Researcher: A tryptophan sits in a loop at this site on the ribosomal silencing factor RsfS from Bacteroidota, and our binder is a nanobody.

The target sequence is: MNKTQVSAPGKLDRIIIDCIQEKKGADIVQINLSNIDNSVCEFFIIAHGDSSTQVKAIAAHIEDYLRKQHKIRPLHTEGYENAQWVLLDYNSIVVHIFQQETREYYKLEELWADAELEKISETGREEF

The starting nanobody is: QVQLVESGGGMVQPGGSLRLSCAASGFRIFTFAMSWVRRAPGKGPEWVSYIDMLRGKTIYADSVKGRFTISRDNAKNTLYLQMNSLKPEDTALYYCARHGLMGPSEIAYWGQGTQVTVSS

Modeller: Every structure and outcome here is predicted by a model, with no binding measurements behind it. Numbering runs sequentially along each chain, without an antibody scheme, so that tryptophan is the target's Trp112. All mutations are in the binder, and each variant is compared with the incumbent, the best design so far.

Researcher: Were the binder to carry Arg55Ser in CDR2, how would it fare?

Modeller: It is predicted to be about on par with the start, which stays the incumbent. Arginine's salt bridge with the target's Asp114 disappears, and serine only grazes target Leu111 and Trp112. The contacts don't explain why that loss is tolerated.

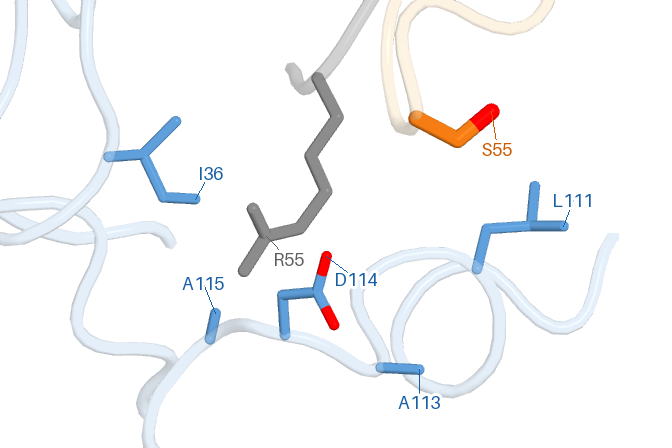
Arg55Ser near target Leu111 and Asp114, with the old side chain gray, the new one orange and target residues blue. Dashes in these pictures mark polar contacts in a single prediction; the discussion ignores those that don't recur across predictions.

Researcher: Is the binder improved by Leu54Phe, next door in CDR2?

Modeller: It appears so in the prediction, and this becomes the incumbent. Both side chains lie against the target's Phe44 and Trp112, but phenylalanine exchanges target Leu33 and Ile36 for His96 and Leu108. The binder's Arg55 also settles against target Trp112. A broad ring plausibly fills this aromatic, oily patch better than leucine.

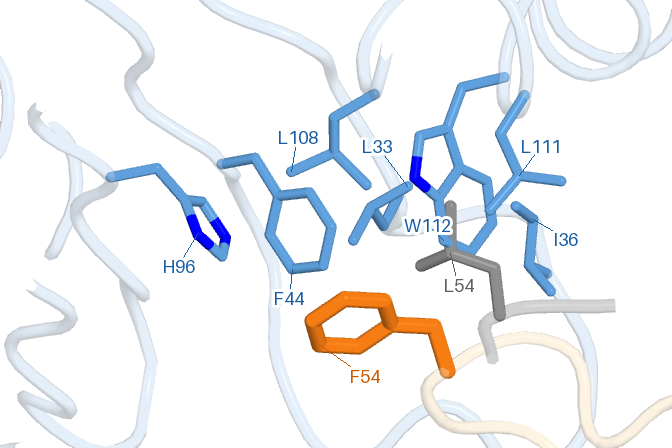
Leu54Phe among target Phe44, His96, Leu108 and Trp112.

Researcher: If Thr31Leu in CDR1, with Gly100Asn and Met102Ala in CDR3, were the only differences, would binding remain the same?

Modeller: No, predicted binding increases, and all three are carried forward. Threonine meets only the target's Val94, while leucine also reaches its Leu87 and Asp89, covering more of the strand surface. Asparagine brushes target Glu78, where glycine has no steady contact. Alanine gives up methionine's packing against target Gln84, Trp85 and Tyr106, and the backbone hydrogen bond to Tyr106 goes too. This variant alone cannot apportion the credit.

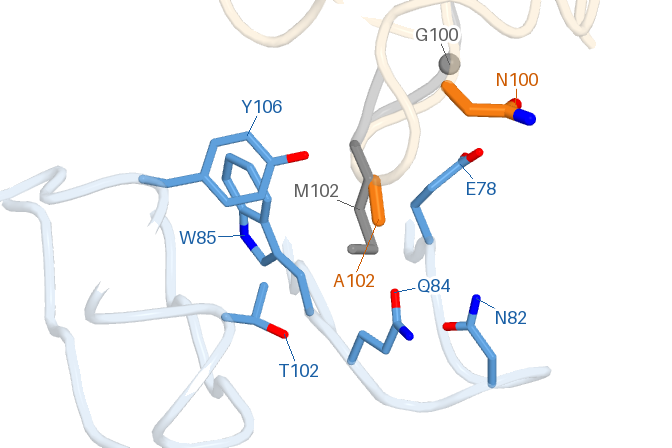
Met102Ala and Gly100Asn beside target Glu78, Gln84, Trp85 and Tyr106.

Researcher: Does Phe27Tyr in CDR1, together with Asn100Gln and Leu101Phe in CDR3, do anything to binding?

Modeller: Yes, it weakens modelled binding, so the incumbent stays. Tyrosine rests on the target's His76 just as phenylalanine does, and glutamine adds a hydrogen bond to target Tyr106. At binder position 101, however, the new ring leaves target Glu78, Trp85 and Leu87 for the helical Tyr106, Leu108 and Leu111. Uncovering the strands may be the cost, though no mutation is isolated.

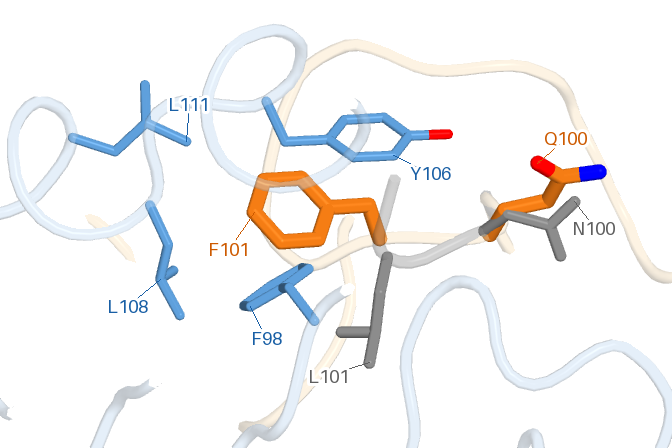
Leu101Phe and Asn100Gln near target Tyr106, Leu108 and Leu111, with the old binder laid onto the new pose.

Researcher: Would a variant with Phe54Trp, Leu101Val and, also in CDR3, Pro104Leu lose grip?

Modeller: Yes, its predicted grip loosens greatly, and it is set aside. In the incumbent, binder Phe54 nestles among the target's Phe44, Trp85, His96, Leu108, Leu111 and Trp112; tryptophan keeps only Phe44. Valine retains target Trp85 but loses Glu78 and Leu87, while binder position 104 hardly meets the target either way. Tryptophan may be too bulky and valine too short, but their effects are entangled.

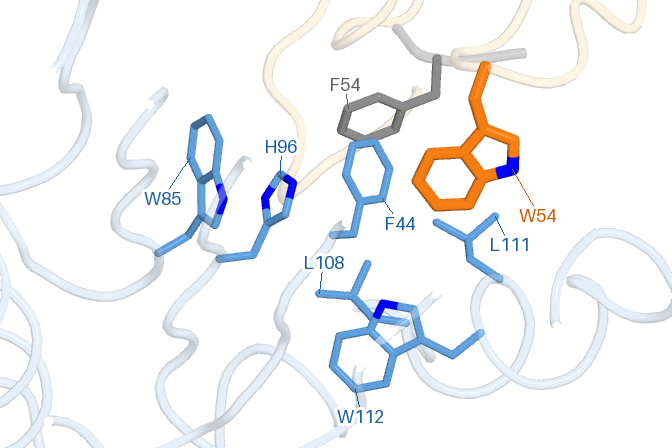
Phe54Trp with target Phe44, Trp85, Leu108 and Trp112.

Researcher: Tell me whether the Ala102Met variant gains or loses affinity.

Modeller: It gains predicted affinity and becomes the incumbent. Alanine scarcely reaches the target's Gln84 and Tyr106, whereas methionine's long, flexible chain lies against both, plus Trp85 and Thr102. This suggests that the earlier triple mutation succeeds despite its alanine, through Thr31Leu, Gly100Asn or both.

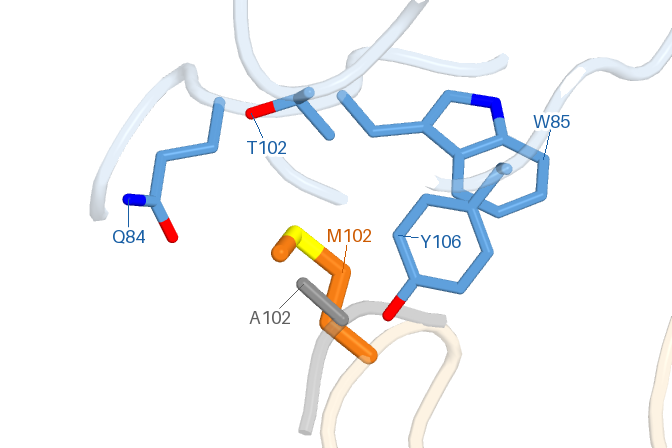
Ala102Met beside target Gln84, Trp85, Thr102 and Tyr106.

Researcher: How would the binder fare with Arg98Gln in CDR3?

Modeller: Likely worse than the incumbent, by the prediction, so arginine stays. It forms a salt bridge with the target's Glu78, and the shorter, neutral glutamine finds no lasting partner. The missing charge pair is the probable cause.

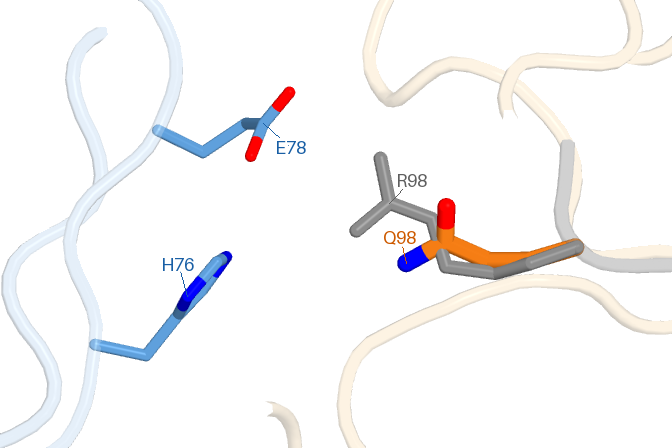
Arg98Gln near target His76 and Glu78.

Researcher: Is the binder improved by Arg55Tyr?

Modeller: It appears not; computed binding worsens sharply. In this incumbent, arginine hydrogen-bonds to the backbone of target Leu111, leans on Leu111 and Trp112, and pairs with Asp114. Tyrosine lies against target Ile36 and Trp112 but makes neither polar link. Given the neutral serine result in the starting design, arginine seems to matter more in the present setting, perhaps because binder Phe54 helps seat it.

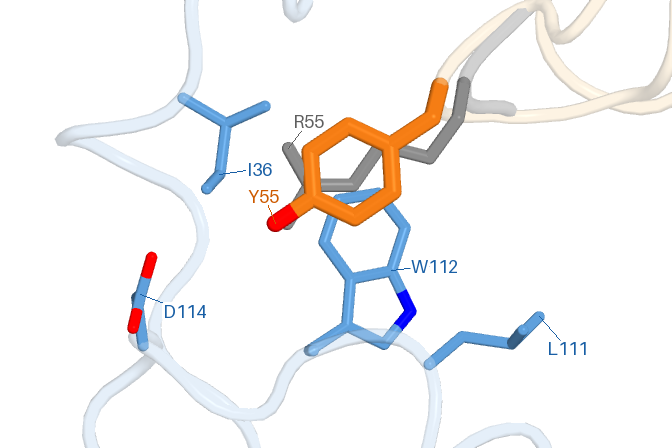
Arg55Tyr with target Ile36, Leu111, Trp112 and Asp114.

Researcher: If Arg55Gly were the only difference from the incumbent, would binding remain the same?

Modeller: No, it is expected to fall steeply. Glycine keeps none of arginine's contacts, and its neighbours suffer too: binder Met53 comes off target Trp85, and binder Phe54 off target Phe44. A more flexible backbone may unsettle CDR2 as a whole.

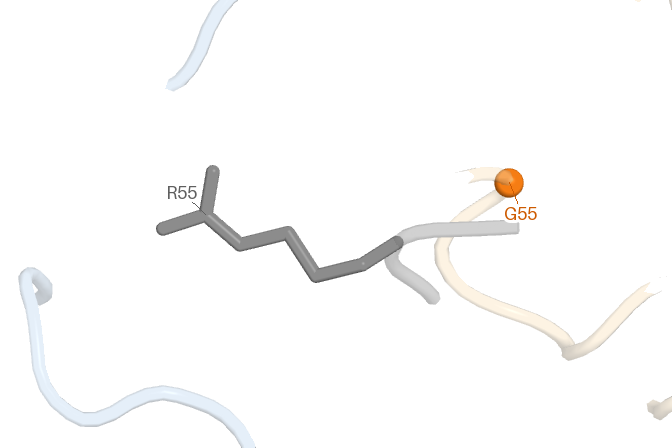
Arg55Gly, with the old binder laid onto the new pose and no target residue close enough to draw.

Researcher: Do Phe54Leu, Arg55Phe and Leu101Phe together do anything to binding?

Modeller: Yes, they weaken it greatly in the model. Leucine keeps the target's Phe44 and Trp112 and adds Leu33, but loses Trp85, Leu108 and Leu111. Binder Phe55 touches target Ile36, Asp114 and Ala115, with no charge to offer the aspartate. Binder Phe101 holds target Trp85 and trades Glu78 and Leu87 for His96. Any of these changes could contribute, and none is kept.

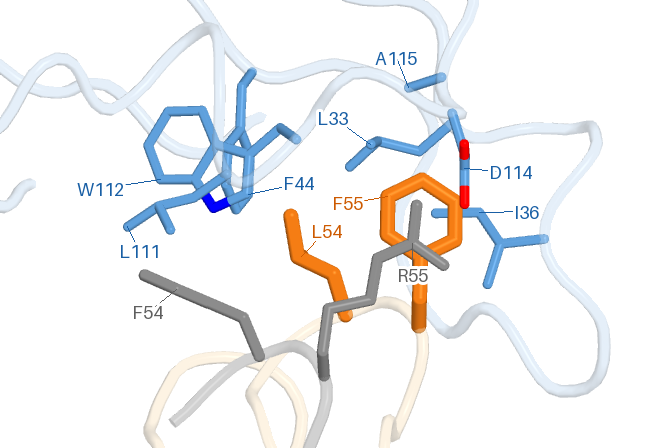
Phe54Leu and Arg55Phe near target Ile36, Phe44, Trp112 and Asp114.

Researcher: If Phe54Leu and Arg55Phe came with Met102Leu instead, would the binder lose grip?

Modeller: Yes, its modelled grip is far looser than the incumbent's. The pose shifts, and binder Leu54 retains only target Phe44 and Trp112. Binder Phe55 rests on target Ile36, Leu111 and Trp112 without arginine's polar bonds, while binder Leu102 keeps target Gln84 and Trp85 but misses Thr102 and Tyr106. The CDR2 pair common to both variants is a reasonable suspect, although it never appears alone.

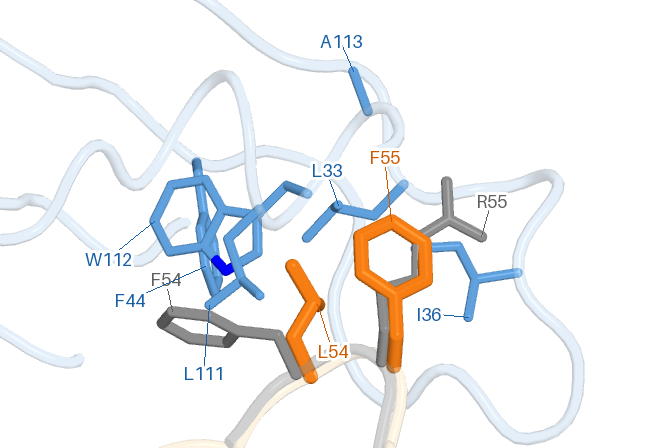
Phe54Leu and Arg55Phe near target Ile36, Phe44, Leu111 and Trp112, with the old binder laid onto the new pose.

Researcher: Does the Leu31Phe variant gain or lose affinity?

Modeller: It loses predicted affinity, so leucine stays. The ring keeps the target's Leu87 and Val94, leaves Asp89, and extends to Val40 and Phe44. Meanwhile binder Phe30 loses target Phe44, and the binder's framework Asn74 loses its hydrogen bond to the backbone of target Asn38. The larger side chain seems to gain ground at its neighbours' expense.

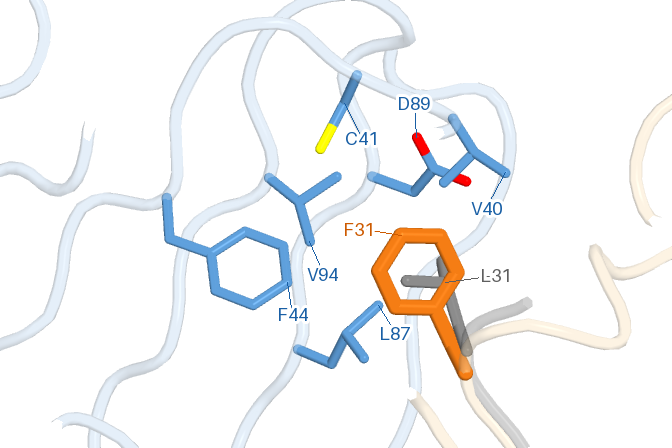
Leu31Phe among target Val40, Phe44, Leu87, Asp89 and Val94.

Researcher: Were the binder to carry Leu31Phe and Met102Ala, plus Lys57Arg in CDR2, how would it compare?

Modeller: The prediction puts it below the incumbent. Binder Phe31 again takes over target Phe44 from binder Phe30, and alanine again gives up the packing around target Trp85 and Tyr106. Each is unfavorable alone, which probably suffices to explain this. Neither lysine nor arginine at binder position 57 engages the target steadily.

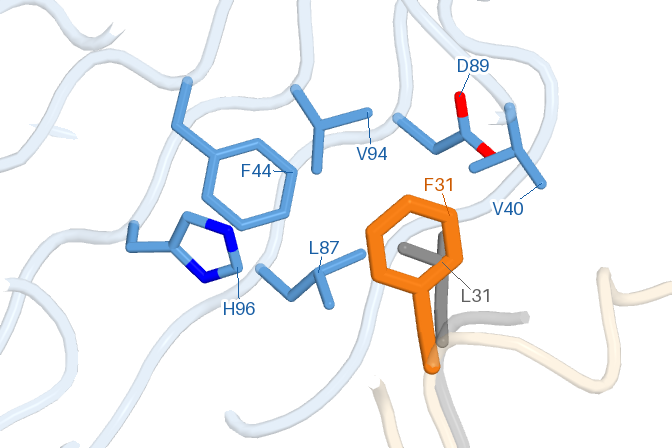
Leu31Phe with target Val40, Phe44, Leu87 and His96.

Researcher: Is the binder improved by Arg55Lys?

Modeller: It appears not; predicted binding worsens. Lysine preserves the hydrogen bond to the target's Leu111 backbone and the packing against Leu111 and Trp112, but misses the salt bridge to Asp114. Positive charge alone seems insufficient here; arginine's longer, forked end may let it serve both partners at once.

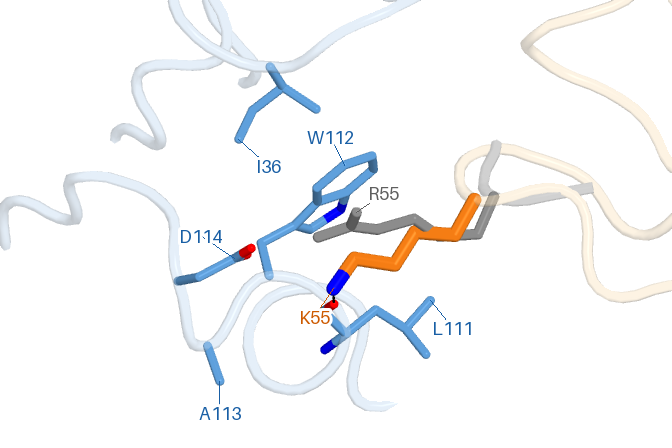
Arg55Lys beside target Leu111, Trp112 and Asp114.

Researcher: With Phe54Ile as the only difference, would binding stay the same?

Modeller: No, it is computed to decrease. Isoleucine holds the target's Phe44 and Trp112 but loses Trp85, Leu108 and Leu111, and binder Phe30 slips off target Trp112. As with leucine, a smaller hydrophobic side chain apparently cannot span this patch.

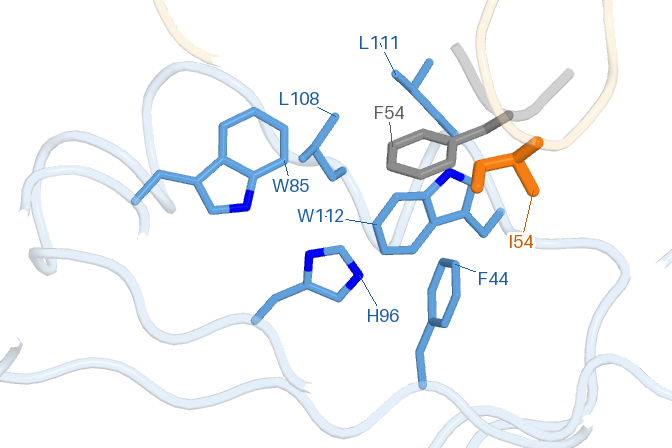
Phe54Ile among target Phe44, Trp85, Leu108, Leu111 and Trp112.

Researcher: Does Arg28Leu in CDR1 do anything to binding at all?

Modeller: Yes, predicted binding weakens drastically. Arginine forms a salt bridge with the target's Asp89, hydrogen-bonds to the backbones of its Val40 and Asn91, and lies along Asn91. Leucine's side chain cannot make such polar bonds, so an anchor is probably lost. The model cannot place this variant reliably, leaving its new contacts unknown.

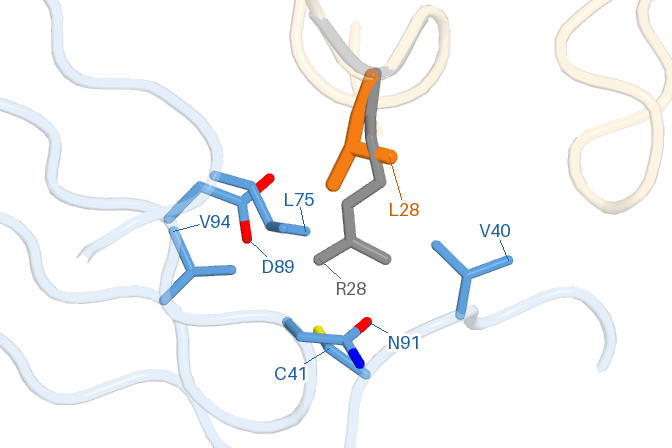
Arg28Leu near target Val40, Asp89 and Asn91, with the variant laid onto the earlier design's pose.

Researcher: Which design ranks best overall?

Modeller: The incumbent with Met102 restored, which differs from the start by Thr31Leu, Leu54Phe and Gly100Asn. It is predicted to be far better than the start, with moderate confidence in its interface.

Its sequence is: QVQLVESGGGMVQPGGSLRLSCAASGFRIFLFAMSWVRRAPGKGPEWVSYIDMFRGKTIYADSVKGRFTISRDNAKNTLYLQMNSLKPEDTALYYCARHNLMGPSEIAYWGQGTQVTVSS

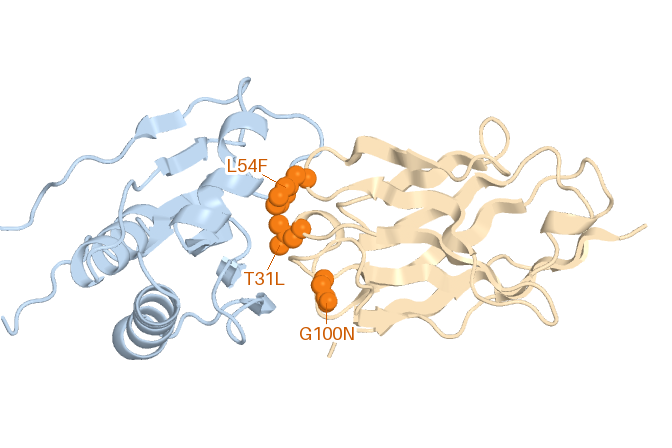
The final complex, with the target pale blue, the binder pale orange and the side chains that differ from the start as orange spheres.

Researcher: What does this target want from a binder?

Modeller: The predictions favor closely sized hydrophobic side chains. Binder Phe54 suits the patch around target Phe44, Trp85 and Trp112, and binder Met102 reaches from target Trp85 to Tyr106. Binder Leu31 and Leu101 cover the strands around target Leu87, although the evidence for Leu101 comes only from combined mutations, and the role of binder Asn100 is unresolved.

They also favor arginines facing the target's acids: binder Arg28 with Asp89, binder Arg98 with Glu78 and, in the improved design, binder Arg55 with Asp114. The binder's Gly26, Phe30, Phe32, Met53 and Asn74 make contacts too, but are never varied.

Avoid replacing those arginines, even with lysine at binder position 55, or shortening the side chains at 54 and 102. Extra bulk is no safer: phenylalanine at 31 lowers predicted binding, and tryptophan at 54 and phenylalanine at 101 appear only in variants that rank lower.